What a minibinder needs against an IrrE N-terminal-like domain

The target is an IrrE N-terminal-like domain-containing protein from Actinomycetes, and the sequence below may be one domain of a larger protein. The binder is a minibinder of 65 residues.

Target sequence: MSLRHGFKAEANRLAVQMRKELRLHPASPLAPARLAEHLEIPVETFSSVVAHDVRIGPLLTDAREAVSAVTVYAGTRRGIWVNDSHDPGRQNSSAAHEVAHALLMHPPGPALDLGGCRHWDGEIEEEADWLAGSLLITNEAAWSIVRRGTSPEEAMLQYGVSKPMLTWRMNMSGARGRRTRSAS

Starting binder sequence: MEKIVVEVYLSKDDDDDDDEKKKKKRTLLRLLVKSLIKMFGIGDFRSPSFKYFFFGGRLILVVED

Folding the sequences together gives this model.
Amino acid sequence: MSLRHGFKAEANRLAVQMRKELRLHPASPLAPARLAEHLEIPVETFSSVVAHDVRIGPLLTDAREAVSAVTVYAGTRRGIWVNDSHDPGRQNSSAAHEVAHALLMHPPGPALDLGGCRHWDGEIEEEADWLAGSLLITNEAAWSIVRRGTSPEEAMLQYGVSKPMLTWRMNMSGARGRRTRSAS
Amino acid sequence: MEKIVVEVYLSKDDDDDDDEKKKKKRTLLRLLVKSLIKMFGIGDFRSPSFKYFFFGGRLILVVED
């Protein structure tokens, strides 16, 4: 399963376009919840579910590693709930992935193919993964990180991402291979 | 007849979970899904049937009454 030709460039353009619609610079951090609000997709937390049904409480505590997020689809409506017992970078990755599905207009996989079209579902998930990464850190953001000499720890905080996500985006953007070194 | 799709983004399995851990996870997931369906304003399913699909670290449930 591989991305179609041109998808990676399209994903970056879309991530930059979302920033433009929100009046942000192409290299700006963009919280997935802010983007979801722009798209009229509610994002809630597992804490809000516990307030409704206390029996869910273990998903925030001794079973917190069981579930990272849930999306519910009902007709054309969707809602996203994230496990807010997890660190912010993990929550952002989960939310960005769900928002990516919305931007790519992916249907809910099983609702359209109850026979299990695995190769088609795999392509959809791979697209969502790639776009989610671009939404969190554009190529322009990766280039800015290199140019400014931003430490990995500072970049993780600035962009609200985990170290694996930052590492992946820095690698995939090619930012470290550009001739962007400071002459100082 | 309305079909509800719930996508659950699972954390990576930490060990080959034993039967007790798997049972606890299933119970919590069913409670979570029921609560989310109710909170999303769809109503309360009396006898929900679940179809499960595992894909890319996700558990996808199709819920029908």

The target carries an HExxH motif (H97, E98, H101), the signature of many zinc metallopeptidases. The binding site has three parts. The strand from V67 to A74 offers its backbone for pairing and small or nonpolar side chains for contact. On one side of it lies a greasy patch built from F46, V49, I56, P58, L59 and W81. On the other lie H97, E98 and H101, with W120, D121, E125 and D129 close by, so this end is rich in acids.

The starting binder lays its first strand, I4 to Y9, along the target strand, with backbone hydrogen bonds from V5, E7 and Y9. Its first helix covers the greasy patch, mainly through L28, L32, L36, M39 and F40. R58, on its third strand, forms salt bridges with the target's E98 and E125. Everything here, structures and outcomes alike, is computed by a model, and nothing has been measured. Each step starts from the working design, meaning the best predicted design so far, and its mutations are kept only if the prediction improves.

The first step is Y9Q + F40Y. Binder Y9 pairs through its backbone with target S68 and A69 and also touches S94. F40 lies against V72, A74, W81 and the R77–G79 turn. If you make Y9Q + F40Y in this binder, binding to the target is predicted to stay about where it is, so the starting design remains the working design. Q9 keeps the backbone pairing but leaves S94. Y40 lets go of V72 while its side chain hydrogen-bonds to the backbone of R78 and G79, so losses and gains may roughly cancel.

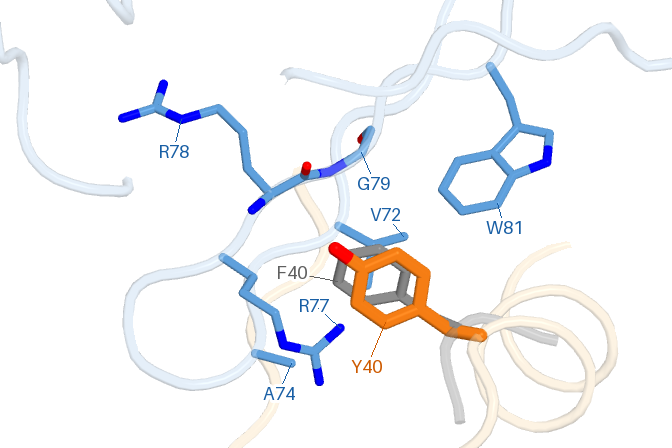
Close-up of F40Y, with the old side chain in gray, the new one in orange and target residues V72, A74, R77, R78, G79 and W81 in blue. These views use one predicted model apiece and draw its polar contacts as dashes; only those that persist from model to model count as bonds in the text.

The next step is I4L + K25I. I4 sits against target A74 at the start of the binder's first strand, and K25 lies against A66 from the helix. Computationally, the binder carrying I4L + K25I is expected to bind far more favorably than the working design, and it becomes the new one. Both new side chains touch the same residues as before. A plausible reason is that uncharged, nonpolar I25 suits A66 better than a lysine does, but the two mutations came together and the share of each is unknown.

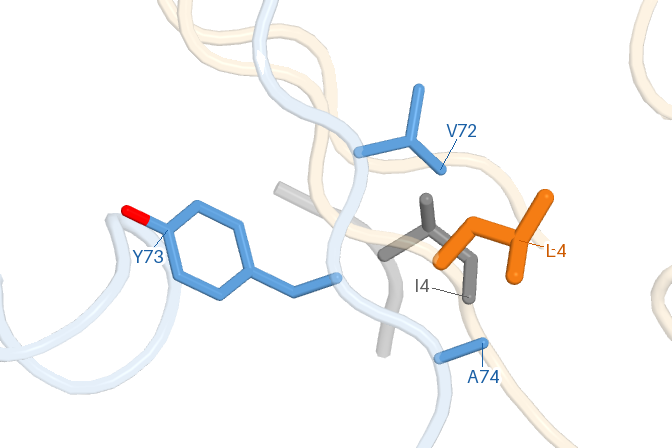
Close-up of I4L near target residues V72, Y73 and A74.

Now D13R + G56I. D13, in a binder loop, is close to target E65, which has the same charge. G56 only grazes E125. All told, the D13R + G56I variant is predicted to bind the target more weakly, and neither mutation is kept. R13 has the opposite charge to E65 but settles into no steady contact with it, and I56 gains nothing over the glycine. The contacts do not explain the drop.

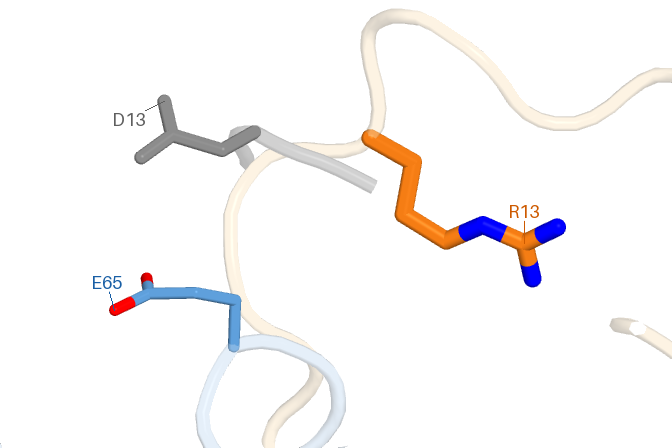
Close-up of D13R near target residue E65.

The same loop residue changes again in D13L + F55V. D13 is still near E65, while F55, on the binder's second strand, rests on target L112, W120 and I124. Predicted affinity after D13L + F55V stands below that of the working design, which is left as it was. The whole binder shifts in the model. L13 finds no steady partner, V55 touches W120 and E125, and V5 loses its backbone pairing with Y73. Valine is much smaller than phenylalanine and may anchor this end less well.

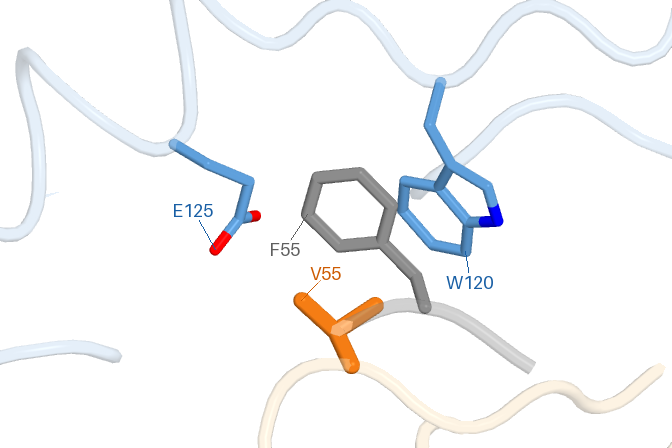
Close-up of F55V, the old binder laid onto the new pose, with target residues W120 and E125.

Next comes E7R + I25N. E7 pairs with target T71 through its backbone, and its side chain hydrogen-bonds to Y73 and to the backbone of G109. I25 lies on A66. If you make E7R + I25N in this binder, binding to the target is predicted to go down by a large margin, so both are dropped. Yet R7 forms salt bridges with E98 and E125, which ought to help. N25 still touches A66, and its polar side chain may be a poor match there, though the contacts alone do not settle it.

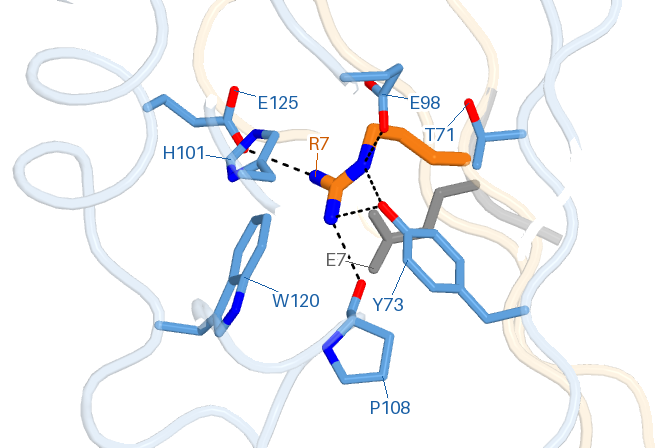
Close-up of E7R near target residues T71, Y73, E98, H101, P108, W120 and E125.

In V5I + M39V, the first residue pairs with the backbone of target Y73 and touches Y73 and P108. M39, on the helix, covers V49 and H52. Computationally, the binder carrying V5I + M39V is expected to bind favorably compared with the working design, and both mutations are carried forward. I5 keeps every contact V5 had, and V39 keeps H52 but leaves V49. No new contact appears, so the gain has no visible cause in the interface.

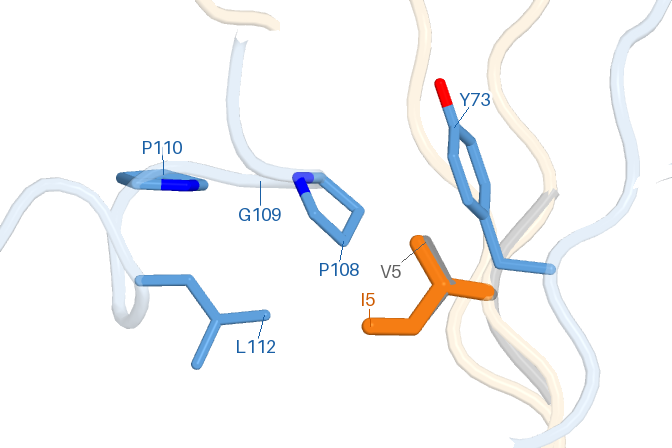
Close-up of V5I near target residues Y73, P108, G109, P110 and L112.

The step I25S + L28M stays on the helix. I25 covers target A66, and L28 sits on P58 and L59. All told, the I25S + L28M variant is predicted to bind the target more weakly, and the working design stands. M28 keeps its two partners and adds I56, while S25 hardly reaches A66. Serine is small and polar, which probably makes it a weaker partner for this nonpolar spot.

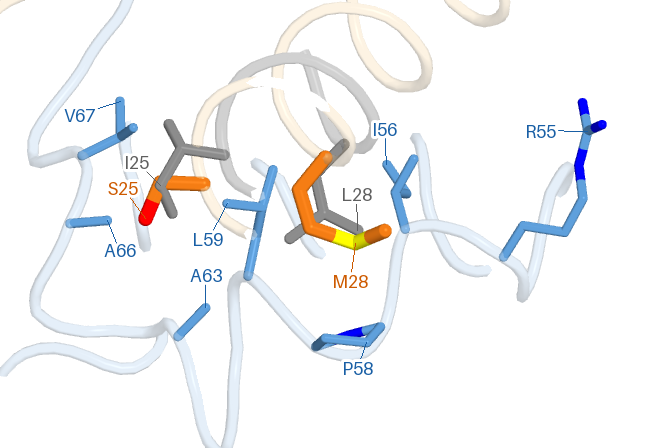
Close-up of I25S and L28M near target residues R55, I56, P58, L59, A63, A66 and V67.

Y9L + L29Y comes next. Y9 now reaches target H97 as well as S68, A69 and S94, and L29 only brushes V67 and V70. Predicted affinity after Y9L + L29Y stands far below that of the working design, so neither is kept. L9 holds the backbone pairing but loses H97, Y29 presses on V67, and nearby S11 loses its hydrogen bonds to A66 and S68. One possible reason is that the larger, more polar Y29 fits poorly beside V67, but the pair does not show which mutation does the harm.

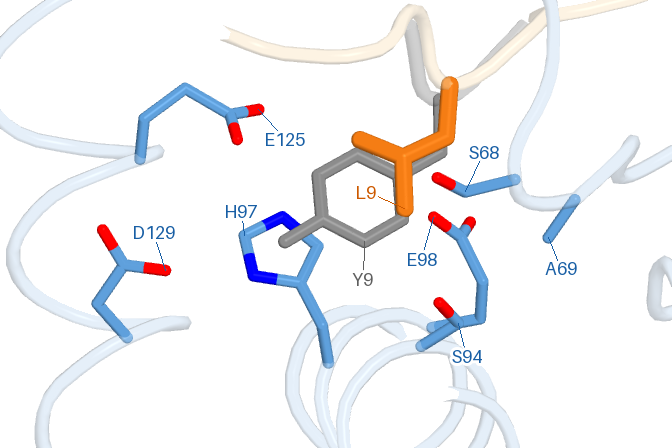
Close-up of Y9L near target residues S68, A69, S94, H97, E98, E125 and D129.

The step L4I + I42A reverses one earlier mutation and trims a loop residue. L4 touches target V72 and A74, and I42 leans on W81. If you make L4I + I42A in this binder, binding to the target is predicted to stay put, and the working design keeps L4 and I42. I4 touches only A74 and A42 has little left to hold, but L36 picks up V70 and V72, which may make up the difference.

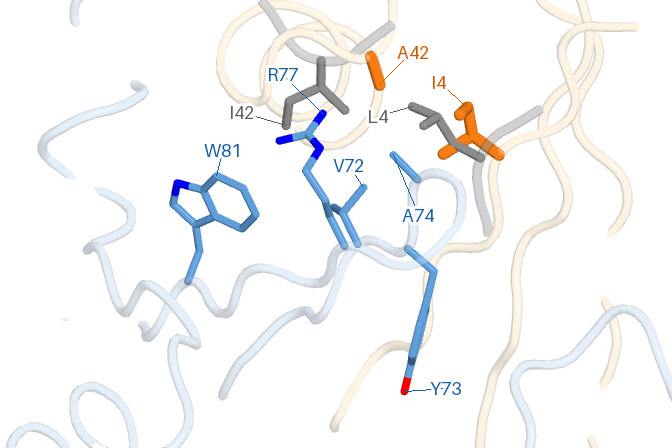
Close-up of L4I and I42A near target residues V72, Y73, A74, R77 and W81.

With I5M + R58N, the strand and the acidic end change together. I5 touches target Y73 and P108. R58 makes salt bridges with E98 and E125 and a hydrogen bond to H101. Computationally, the binder carrying I5M + R58N is expected to bind unfavorably compared with the working design, which does not change. M5 keeps its contacts and adds P110. N58 keeps only a hydrogen bond to E125, and being uncharged it cannot replace the salt bridges, a likely part of the loss.

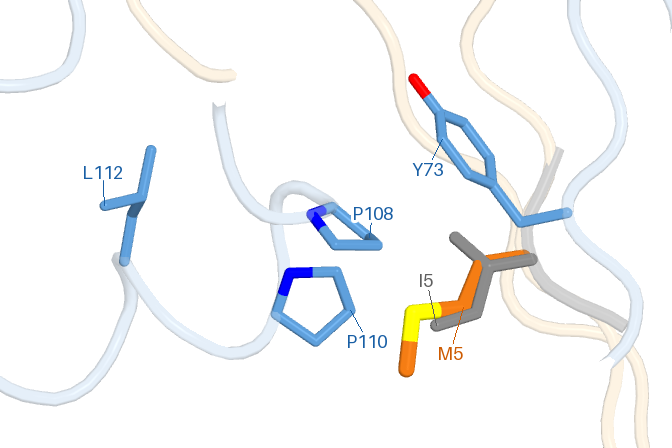
Close-up of I5M near target residues Y73, P108, P110 and L112.

Y9F + F40W swaps one aromatic for another at two places. Y9 touches target S68, A69, S94 and H97, and F40 now lies against E44, V49 and W81. All told, the Y9F + F40W variant is predicted to bind the target no differently, and it is not adopted. F9 makes the same contacts as the tyrosine, which suggests that the hydroxyl matters little. W40 moves over to V72 and the R77–G79 turn while holding W81.

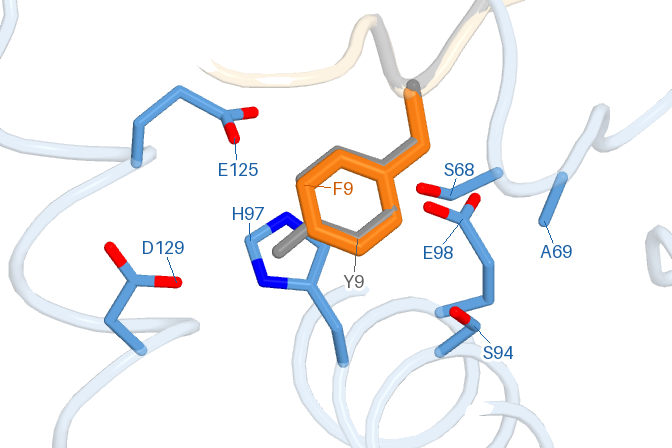
Close-up of Y9F near target residues S68, A69, S94, H97, E98, E125 and D129.

In S11Y + V39S, S11 pairs with the backbone of target A66 and hydrogen-bonds to S68 and R90, while V39 touches H52. Predicted affinity after S11Y + V39S stands level with that of the working design, which goes on as before. Y11 gives up the pairing with A66 but lies against E65 and R90, and its backbone bonds to S68. S39 still touches H52. The tyrosine's larger surface may pay for the hydrogen bonds it loses.

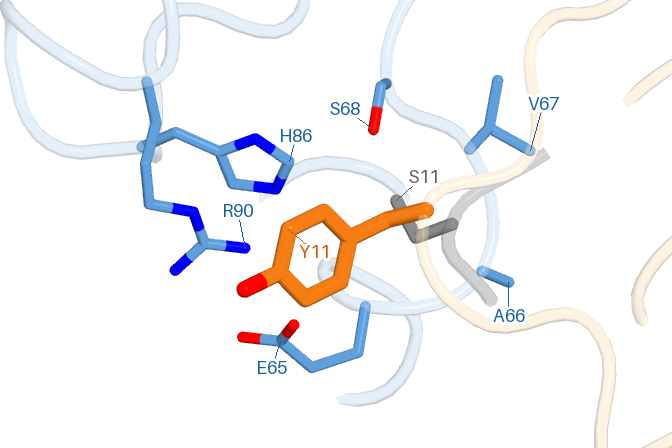
Close-up of S11Y near target residues E65, A66, V67, S68, H86 and R90.

I5F + Y9W puts larger aromatics on the first strand. I5 touches target Y73 and P108, and Y9 touches S68, A69, S94 and H97. If you make I5F + Y9W in this binder, binding to the target is predicted to go down, so both are set aside. The new residues keep all those contacts, and F5 adds P110. Elsewhere, E7 loses its bond to the backbone of G109 and comes close to E98 and E125, where like charges repel, and this may contribute.

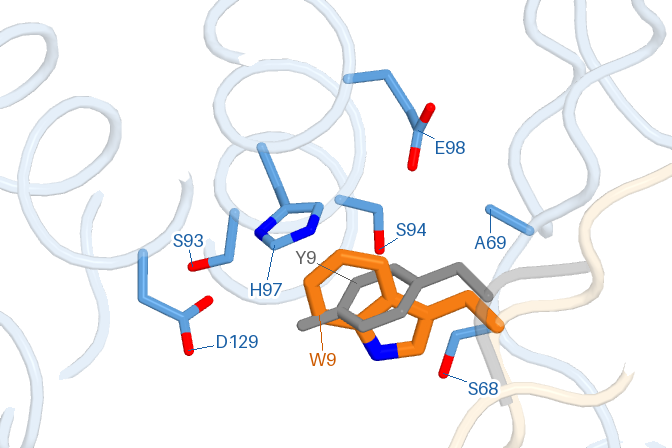
Close-up of Y9W near target residues S68, A69, S93, S94, H97, E98 and D129.

Y9H + R58Y alters two residues facing the HExxH motif. Y9 has the contacts just described, and R58 has its salt bridges with target E98 and E125 and its bond to H101. Computationally, the binder carrying Y9H + R58Y is expected to bind far less favorably than the working design, which is retained. H9 keeps the backbone pairing and gains a hydrogen bond to E98. Y58 touches W120 and E125 but, being neutral, cannot form the salt bridges, which probably accounts for some of the loss.

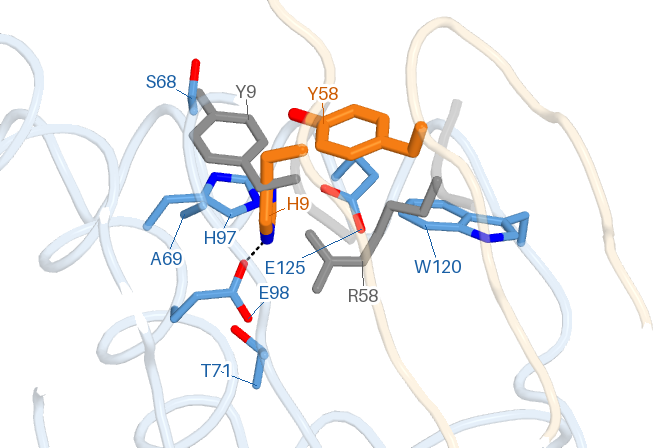
Close-up of Y9H and R58Y near target residues S68, A69, T71, H97, E98, W120 and E125.

In L36V + F55M, L36 covers target V49 and W81 from the helix, and F55 lies on D121. All told, the L36V + F55M variant is predicted to bind the target about as well as before, and the working design is unchanged. V36 holds both of its partners. M55 moves from D121 to G109. Both replacements are still nonpolar, which may be why little changes.

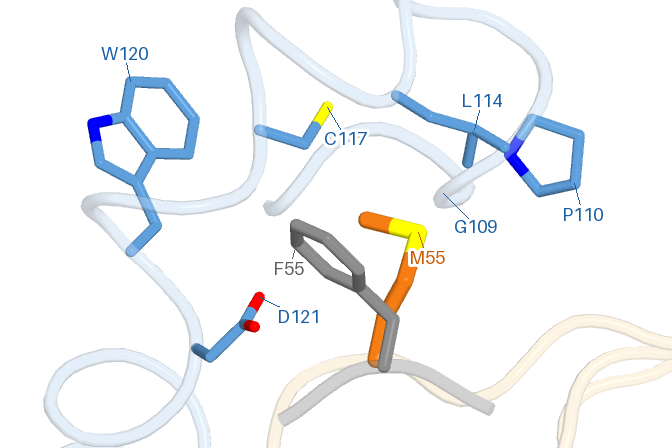
Close-up of F55M near target residues G109, P110, L114, C117, W120 and D121.

M1N + I5V comes close to testing position 5 alone, because M1 has no steady contact with the target. I5 pairs with target Y73 and touches Y73 and P108. Predicted affinity after M1N + I5V stands level with that of the working design, so I5 stays. V5 makes the same contacts as the isoleucine, and N1 touches nothing. Both side chains are compact and nonpolar, and the strand seems to accept either.

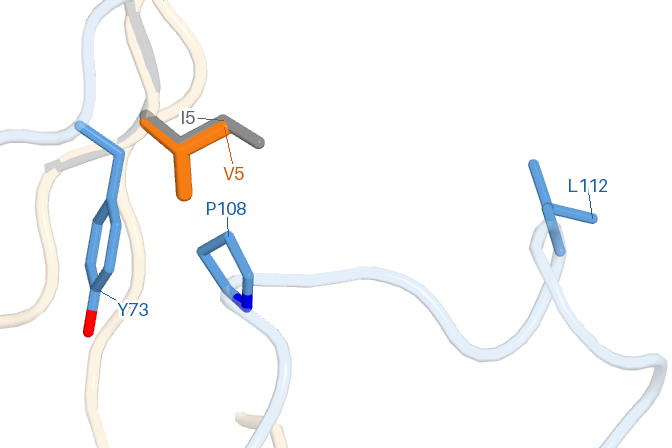
Close-up of I5V near target residues Y73, P108 and L112.

The step E7S + L36M returns to the middle of the strand. E7 pairs with target T71, touches Y73 and P108, and its side chain bonds to the backbone of G109. L36 sits on V49 and W81. If you make E7S + L36M in this binder, binding to the target is predicted to go up, and both mutations join the working design. S7 keeps only the backbone bond to T71, and M36 holds the same partners as before. Fewer contacts do not explain a gain. Removing a negative charge near E98 and E125 may help, but this is a guess.

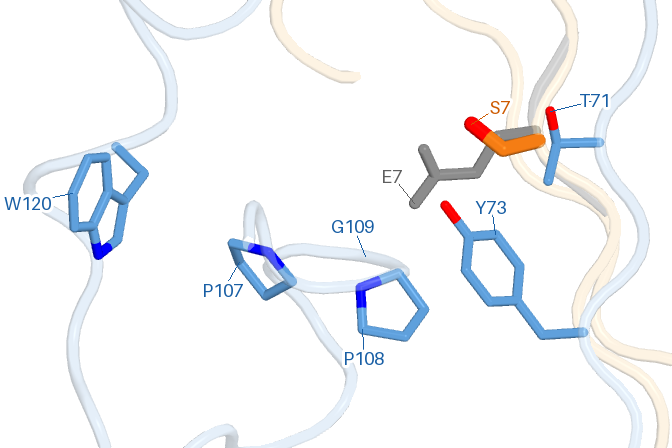
Close-up of E7S near target residues T71, Y73, P107, P108, G109 and W120.

L31N + V39K places two polar side chains on the helix. L31 lies on target R55, and V39 touches H52. Computationally, the binder carrying L31N + V39K is expected to bind comparably to the working design, so neither is taken up. N31 barely meets its neighbors. K39 keeps H52, adds S48 and hydrogen-bonds to the backbone of S48, which may offset what N31 gives up.

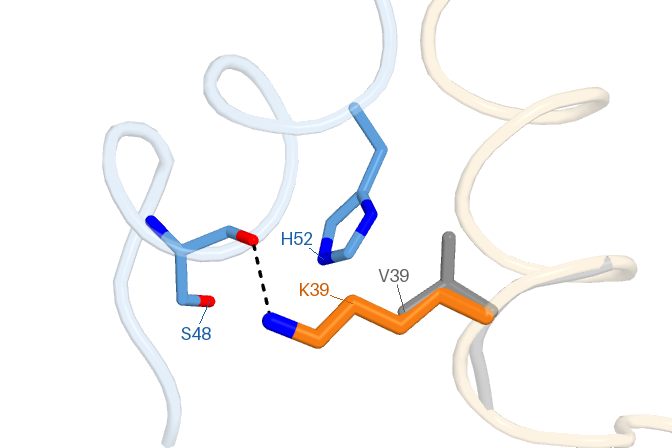
Close-up of V39K near target residues S48 and H52.

The best design overall is therefore the one reached with E7S + L36M. It differs from the starting binder by I4L, V5I, E7S, K25I, L36M and M39V, and it is predicted to bind far better than the start.

Final binder sequence: MEKLIVSVYLSKDDDDDDDEKKKKIRTLLRLLVKSMIKVFGIGDFRSPSFKYFFFGGRLILVVED

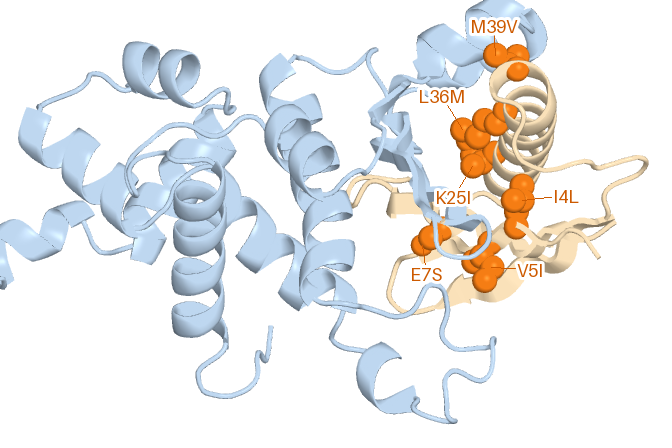
The whole final complex, target in pale blue and binder in pale orange, with the side chains that differ from the start as orange spheres.

What this target wants, as far as the predictions go, is a strand, a greasy helix and a positive charge, each in its place. The binder's first strand pairs with target S68 to Y73. At position 5 the predictions favor compact V or I, while M and F each appear in a weaker pair. Position 9 accepts F and perhaps Q in place of Y; L, W and H all came in weaker pairs, so their own effect is unproven. At position 7, S came with a gain and R with a large loss, both alongside other mutations.

On the helix, position 25 faces A66 and seems to want a nonpolar side chain: I arrived with a large gain, and N and S each arrived with a loss. Position 36 faces V49 and W81 and takes L, V or M. Position 40 takes any of F, Y or W. Position 39, beside H52, is forgiving, since V, S and K all appear in designs that hold level or improve.

At the acidic end, the predictions favor keeping R58, which bridges E98 and E125. Both replacements, N and Y, lost those salt bridges and came with weaker predicted binding. What to avoid, then, is a neutral residue at 58, a polar one at 25 and, more tentatively, larger or longer side chains at 5. Replacing D13 to relieve its closeness to E65 is not supported either, since R and L found no steady contact and both came in weaker pairs. Because the mutations were made in pairs, most of these lessons would be firmer if each change were tested alone.